Side-chain swaps in a nanobody against ribosomal protein uS17

The target is small ribosomal subunit protein uS17 from the Patescibacteria group.

Target sequence: MTTTNSSKRTDVRRSLIGTVTSNAMAKTIVVRVERMVQHPKYGKTYMVSKKYKAHDAEGKARLGDVVEIQETRPLSADKRWRYIKTITENK

Starting nanobody, numbered sequentially along the chain: QVQLQESGGGLVQAGGSLRLSCAASGSIGYTYRVGWYRQAPGKQRELVAVILVTRSQYADSVKGRFTISRDNAKNTVYLQMDSLRPEDTAVYYCNAKKYTRLDKSYWGQGTQVTVSS

A model of the two together, with the target as the first chain:
Amino acid sequence: MTTTNSSKRTDVRRSLIGTVTSNAMAKTIVVRVERMVQHPKYGKTYMVSKKYKAHDAEGKARLGDVVEIQETRPLSADKRWRYIKTITENK
Amino acid sequence: QVQLQESGGGLVQAGGSLRLSCAASGSIGYTYRVGWYRQAPGKQRELVAVILVTRSQYADSVKGRFTISRDNAKNTVYLQMDSLRPEDTAVYYCNAKKYTRLDKSYWGQGTQVTVSS
Repeated sequence: MTTTNSSKRTDVRRSLIGTVTSNAMAKTIVVRVERMVQHPKYGKTYMVSKKYKAHDAEGKARLGDVVEIQETRPLSADKRWRYIKTITENK
Repeated sequence: QVQLQESGGGLVQAGGSLRLSCAASGSIGYTYRVGWYRQAPGKQRELVAVILVTRSQYADSVKGRFTISRDNAKNTVYLQMDSLRPEDTAVYYCNAKKYTRLDKSYWGQGTQVTVSS
């Protein structure tokens, strides 16, 4: 399972789960991630979303899939995440 | 489609515990985001807890006291409510939303939770 330096770095890397909203760019997907936030003034709690660019070197992720992405060292100015796996395929 | 049925509400003294259940008629495994909302009299419905694929998130007002969990074999999501306070009094609703269909959202009928001082 862990045969490399992965144990030294897994403590600082975050994972996110979201839906692929674009895979038009080569080796790059856009993933929409939802999270709960509380309104600072009114106190209401609601869901918001944010889009993340992730590297998908093998082109495994398809539009509409629910995927896991993981934080990585910057691959470009705006690409700091990588595709890990598909959780649920879009049907 | 998915039908949701809440249960487990009731009257409890402050400091007590209740466990709410949200049973689904269809599979609500990892393809759905499931959340618990509550609506107190005269207030708007508010999101209290949500369970994503492997992660749970909570409103600040319930962190440390409420725990959301999922049993996929039973198609059921639970809300364990500990250290209940009178301000937790509300009708609690279960909501399921499919990740791949943002326009598909399902609600239960609600279950009343009343916390007496």

Every structure and outcome here comes from computation, and none has been measured in an experiment.

Trial 1 makes the swaps R33L, Y58F, Y99F and L102F in the starting binder. R33 in CDR1 forms a salt bridge with target E34 and lies against M47, while Y58 in CDR2 grazes target M36. In CDR3, Y99 brushes target T19, R32, E34 and V66, and L102 rests on R32. The variant is predicted to bind better and becomes the current lead. F99 settles onto target T19, R32 and E34, L33 touches E34, F58 still only grazes M36, and F102 has no lasting contact. Closer packing at 99 may help, but no single swap can be credited.

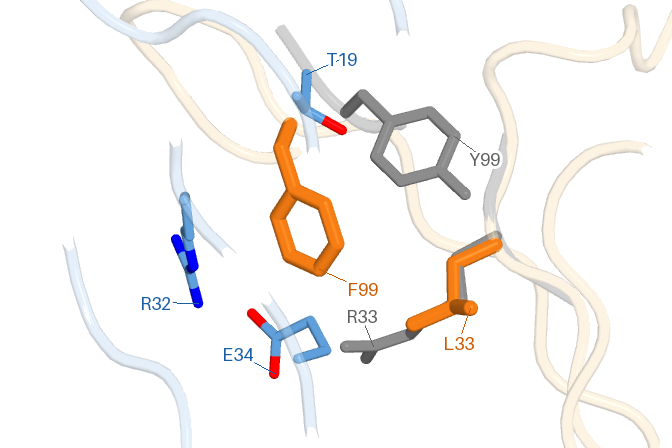
Y99F and R33L near target T19, R32 and E34, with old side chains gray, new ones orange and target residues blue. Only one of the repeated predictions is pictured each time, with dashes for its possible hydrogen bonds; only those that persist from model to model count as bonds in the text.

Trial 2 is T31I, at a CDR1 threonine that touches target V66 and N90. The binder likely ranks far below the current lead. The model finds no reliable pose, perhaps because isoleucine is too bulky or too greasy beside the polar N90.

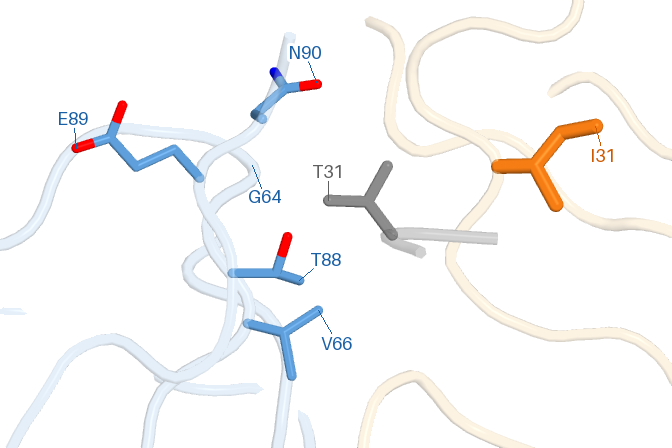
T31I laid onto the earlier pose, near target V66, T88 and N90.

Trial 3 combines Y30S, L33Y, F99E and T100H. Binder Y30 lies on target T88, L33 on E34, and F99 on T19, R32 and E34, while T100 skims N90. Introduce these and the prediction is a steep decline in binding. No dependable pose emerges. A glutamate near target E34 could be repelled, though any of the swaps may contribute.

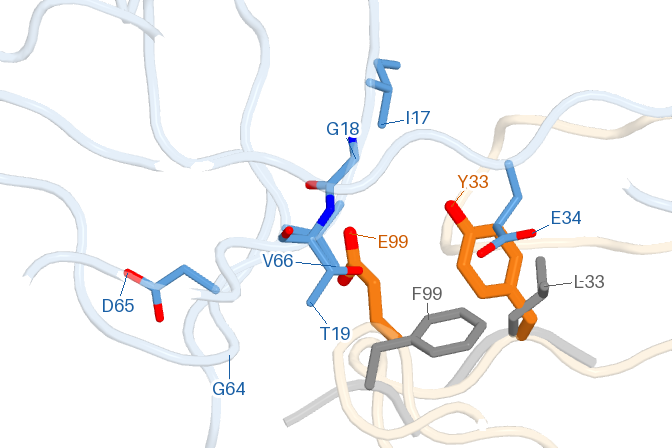
F99E and L33Y laid onto the earlier pose, near target T19, E34 and V66.

Trial 4 changes the binder by F99V, removing the ring that covers target T19, R32 and E34. What follows for predicted binding is an enhancement, and this becomes the current lead. V99 keeps the T19 contact and makes a backbone hydrogen bond to target R32. Binder L52 and V53 now reach target I17, though T31 leaves V66 and N90. A smaller nonpolar side chain probably lets CDR3 sit closer to the target strand.

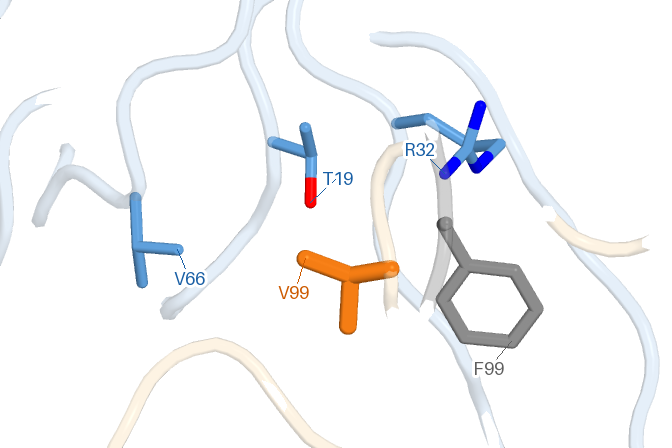
F99V beside target T19, R32 and V66.

Trial 5 is V53F in CDR2, where the valine nestles against target I17 and I87. Computed for this swap: much weaker binding. The variant has no convincing pose. The patch is hydrophobic, but it may lack room for a ring.

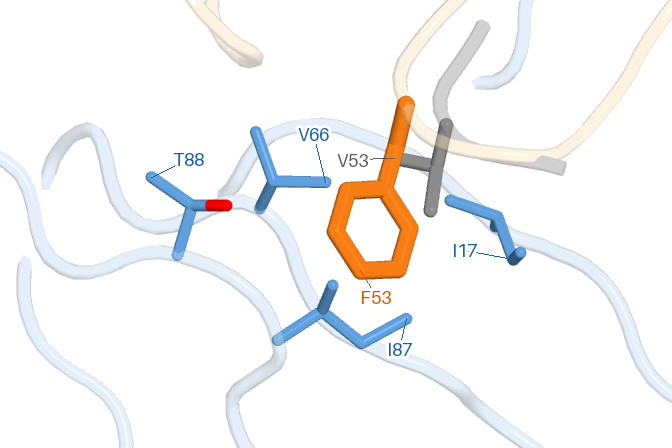
V53F among target I17, V66, I87 and T88.

Trial 6 is V99T, at the binder valine that touches target T19 and hydrogen-bonds to R32 through its backbone. The variant is predicted to bind far worse. Its placement on the target becomes uncertain. Threonine has nearly the shape of valine, so the likely cost is a hydroxyl where a nonpolar methyl fits.

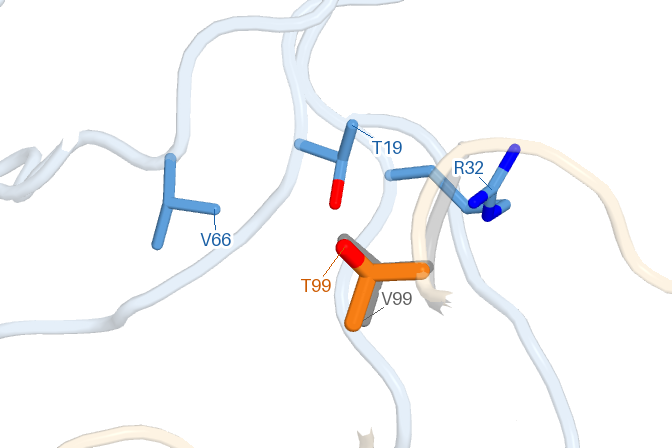
V99T laid onto the earlier pose, beside target T19, R32 and V66.

Trial 7 brings R55V, Q57V, A59H and F102T. Binder R55 hydrogen-bonds to the backbone of target S15 and lies along I17. Q57 bonds to the backbone of target E34 and M36, A59 touches T45, and F102 now touches E34. With these swaps the binder likely ranks well below the current lead. No pose is trustworthy. Valine side chains cannot make the hydrogen bonds of R55 and Q57, which is one plausible cause among several.

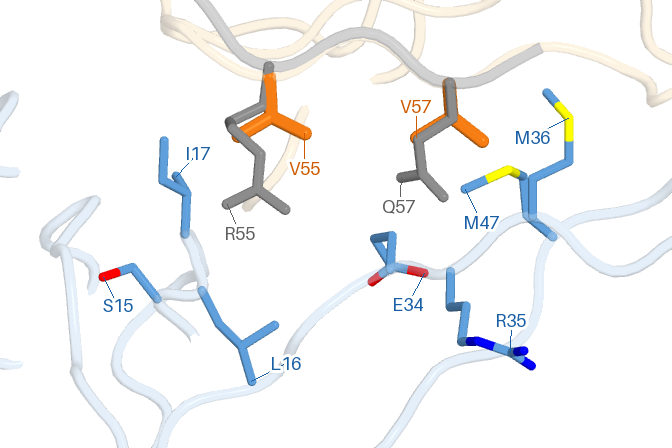
Q57V and R55V laid onto the earlier pose, near target S15, I17, E34 and M36.

Trial 8 is A59Y alone, at the CDR2 alanine that sits against target T45. Introduce it and modelled binding falls sharply. The complex has no reliable arrangement, suggesting that a space suited to a methyl group cannot take a tyrosine.

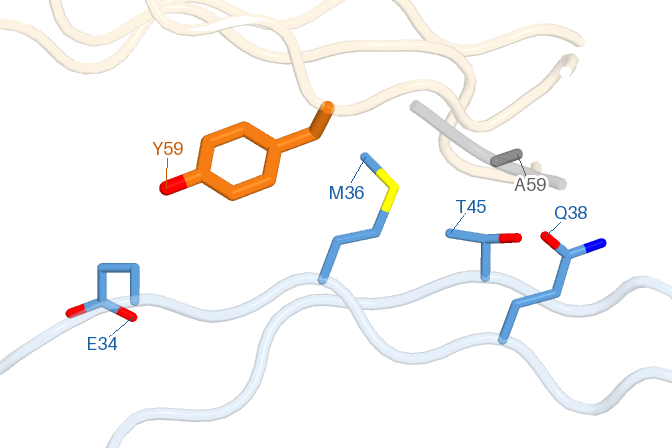
A59Y laid onto the earlier pose, near target M36, Q38 and T45.

Trial 9 changes CDR1 by Y30N and L33M. In the current lead, Y30 rests on target I87 and L33 on E34. What follows for predicted binding is no net effect, and neither swap is kept. N30 touches target I87 and T88 and hydrogen-bonds to T88, while M33 reaches both E34 and M47. The added contacts bring no evident gain, but the ring at 30 appears dispensable.

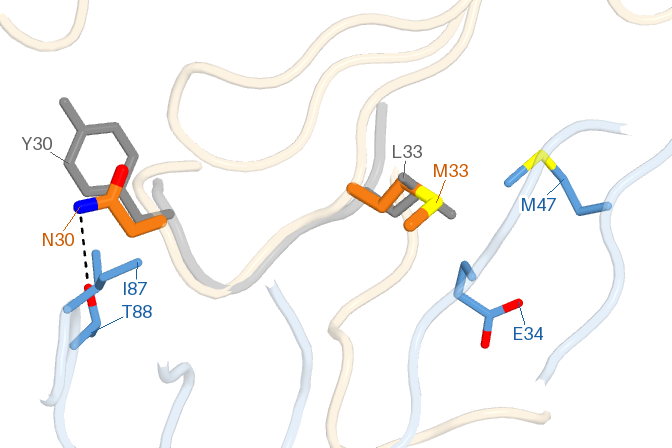
Y30N and L33M with target E34, M47, I87 and T88.

Trial 10 is L33E, at the binder leucine that leans on target E34. Computed for this swap: far weaker binding. No credible pose is found, and repulsion between neighboring carboxylates is the likely reason.

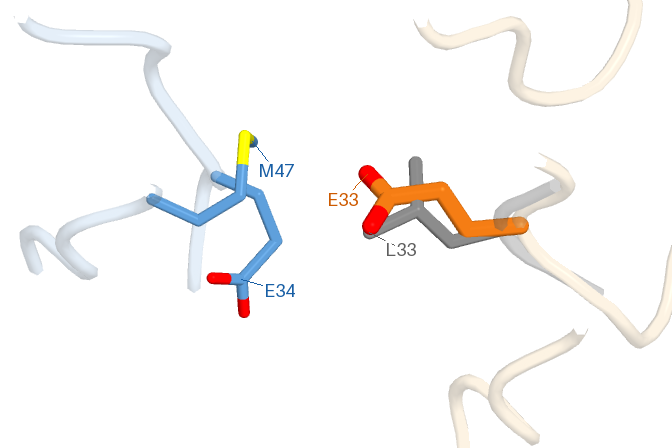
L33E laid onto the earlier pose, facing target E34 and M47.

Trial 11 is L52V in CDR2, where the leucine presses on target I17. The variant is expected to bind much worse. V52 only just reaches I17, so the extra length of leucine seems necessary for this hydrophobic contact.

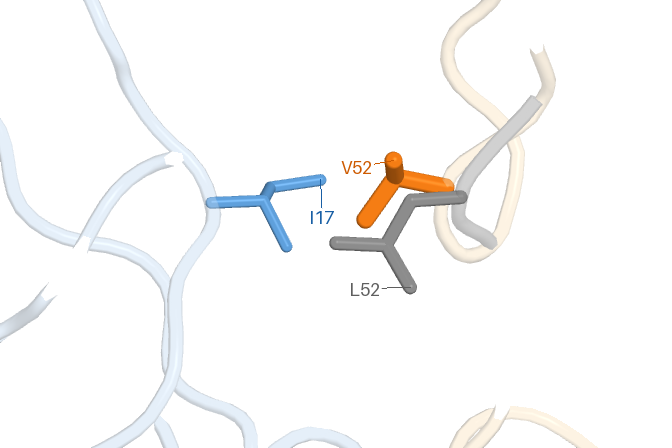
L52V next to target I17.

Trial 12 combines Y30N, T31I, V99Y and F102S. Binder Y30 and T31 touch target I87 and T88 respectively, V99 engages T19 and R32, and F102 touches E34. The binder likely ranks below the current lead. It adopts a different pose, with Y99 against target L16, V33 and R35 and hydrogen-bonded to target R35 and Y52. The other swapped residues hold no steady contact. The new site apparently does not repay the loss of the old one.

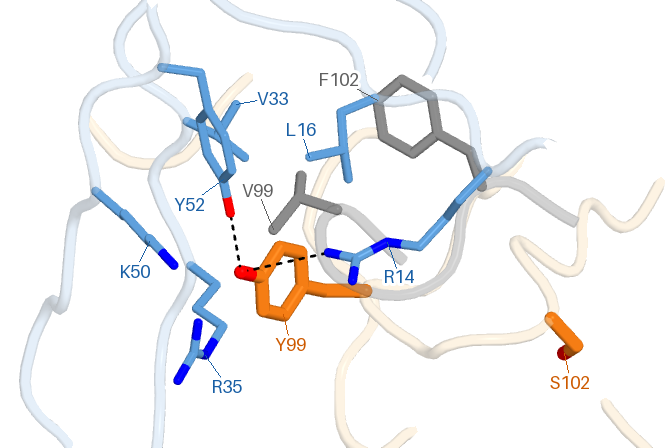
V99Y and F102S with target L16, V33, R35 and Y52.

Trial 13 is R55I, at the binder arginine that lies along target I17 and bonds to the S15 backbone. Introduce it and the prediction is a large drop in binding. The pose becomes unreliable. Isoleucine could suit I17, but it lacks the reach and hydrogen-bond donors of arginine, which probably matter here.

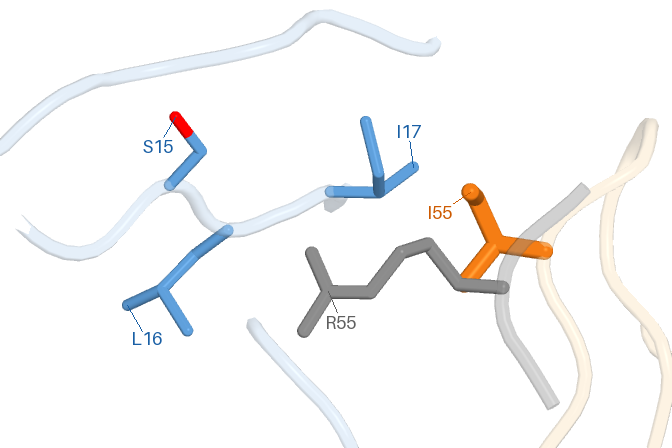
R55I near target S15, L16 and I17.

Trial 14 changes the binder by F102D, at the CDR3 ring that touches target E34. Predicted binding is essentially unchanged, and the current lead stays. D102 makes no lasting contact, and binder V99 and T100 slip off target T19 and G64. Tolerance of so different a residue suggests that 102 contributes little.

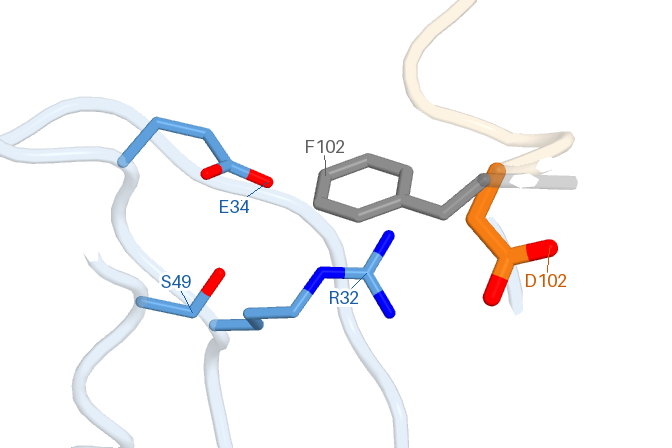
F102D near target R32, E34 and S49.

Trial 15 pairs L33R with V34M in CDR1. Binder L33 touches target E34, while V34 has no steady contact with the target. Computed for the pair: tighter binding, making this the current lead. The restored R33 forms a salt bridge with target E34 and lies on M47. Binder K97 also pairs with E34, and the V99 backbone bonds to target T19. Charge pairing is an attractive explanation, although M34, which stays clear of the target, could be helping indirectly.

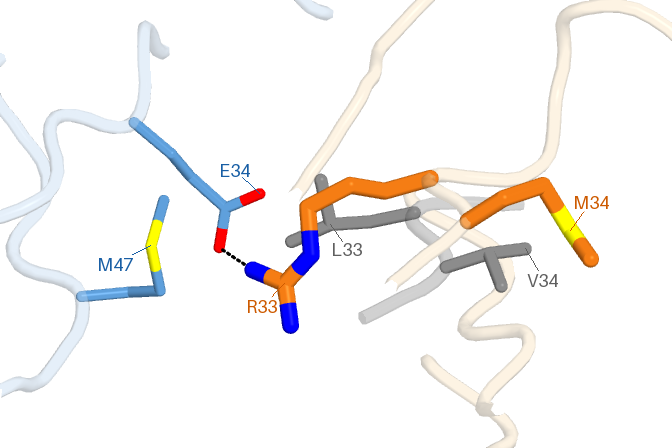
L33R and V34M with target E34 and M47.

Trial 16 is Y30S alone, at the binder tyrosine that rests on target I87. The variant is predicted to bind better and takes over as the current lead. S30 hydrogen-bonds to target T88, binder T31 meets N90, and L52 and V53 shift from target I17 to V66. A small polar residue may let the loops reseat, though N30 made a similar bond in trial 9 without a net gain. The swap was also part of trial 3, where its companions now look the likelier cause of the decline.

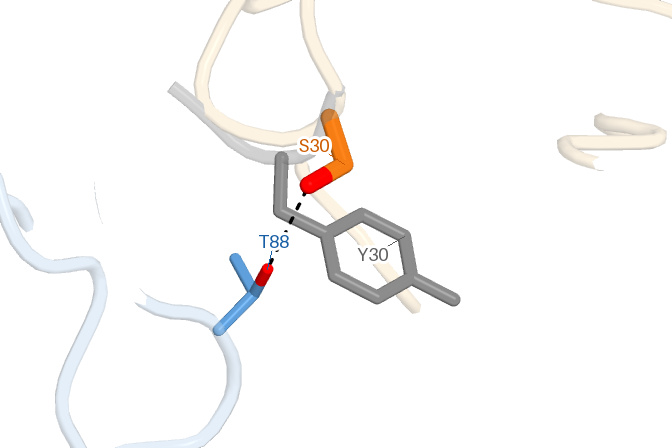
Y30S beside target T88.

Trial 17 is F58W, at a CDR2 ring that only grazes target M36. With it, the binder likely ranks far below the current lead. W58 grazes M36 just as lightly, and binder R55 loses the hydrogen bond it has been making to the target E34 backbone. The larger ring may disturb CDR2, but the contacts do not fully explain so large a drop.

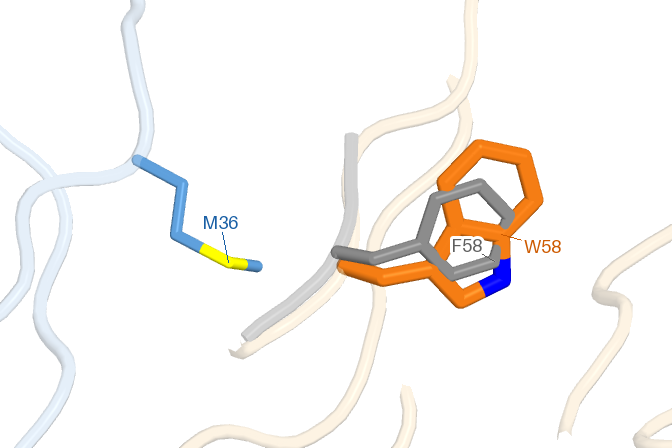
F58W near target M36.

Trial 18 combines R55S and V99Y. Binder R55 lies on target I17 and bonds to the E34 backbone, while V99 touches T19 and R32. Introduce both and expected binding declines steeply. S55 has no steady contact. Y99 covers target T19, R32 and E34 and hydrogen-bonds to E34, but binder S30, L52 and V53 lose their holds on T88, V66 and I87 respectively. Either the shortened 55 or the bulkier 99 could be responsible.

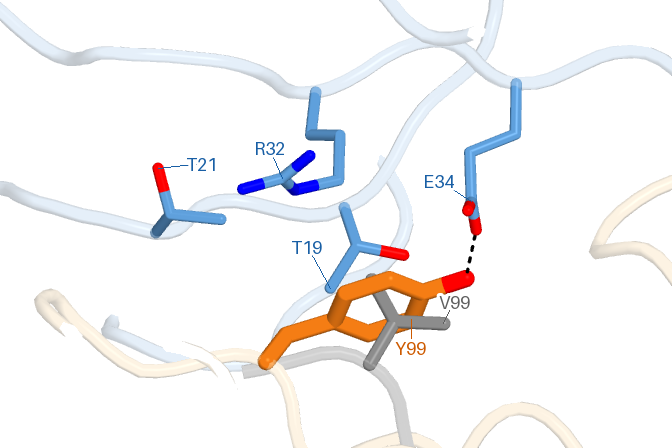
V99Y with target T19, T21, R32 and E34.

Trial 19 changes the binder by L52T, at the leucine now resting on target V66. What follows for predicted binding is severe impairment. T52 makes no lasting contact, and binder S30 and T31 let go of target T88 and N90. As with valine, a shorter side chain seems unable to reach the hydrophobic patch.

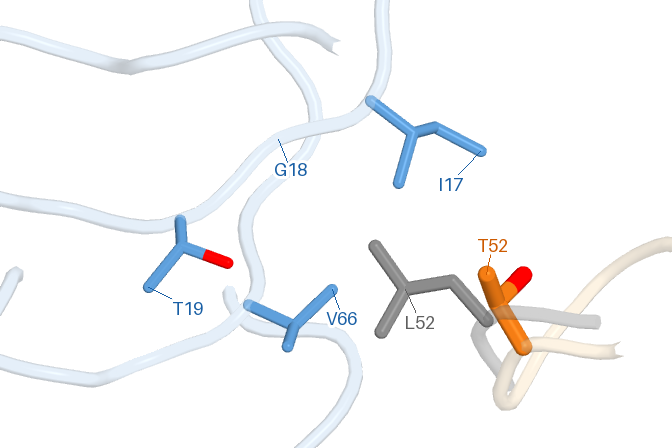
L52T near target I17, T19 and V66.

The best design overall comes from trial 16 and is predicted to bind far better than the start, with a confidently modelled interface. It carries Y30S, V34M, Y58F, Y99V and L102F, with arginine back at 33.

Final sequence: QVQLQESGGGLVQAGGSLRLSCAASGSIGSTYRMGWYRQAPGKQRELVAVILVTRSQFADSVKGRFTISRDNAKNTVYLQMDSLRPEDTAVYYCNAKKVTRFDKSYWGQGTQVTVSS

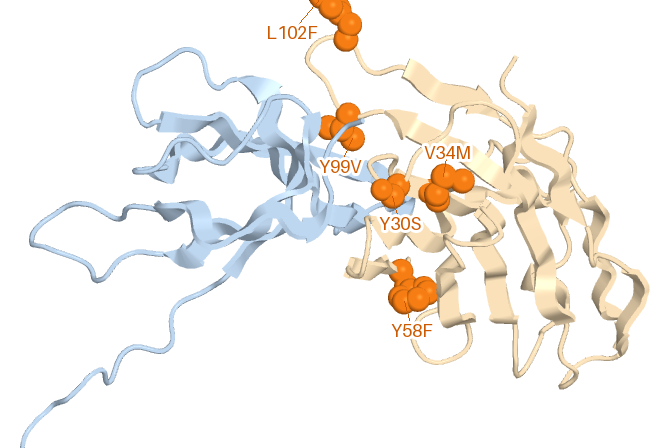
The final complex, target pale blue and binder pale orange, with side chains that differ from the start as orange spheres.

Against this target, the predictions favor closely fitted nonpolar side chains on the patch around I17, V66 and I87: leucine at binder position 52 and valine at 53. They favor a small nonpolar valine at 99, against target T19 and R32, and small polar residues in CDR1, with S30 bonding to target T88 and T31 beside V66 and N90. Target E34 is best met by arginine at 33, though that gain came together with V34M.

Binder R55 and Q57 supply hydrogen bonds to the target backbone at E34 and M36, and A59 fits against T45. Binder L47 and V50 cover target M36 and M47, and D60 touches Q38, but these were never varied. Position 102 appears tolerant.

The predictions argue against a negative charge at 33, a polar residue at 99, a shorter side chain at 52 and giving up the arginine at 55. They also disfavor added bulk at 31, 53, 58 and 59.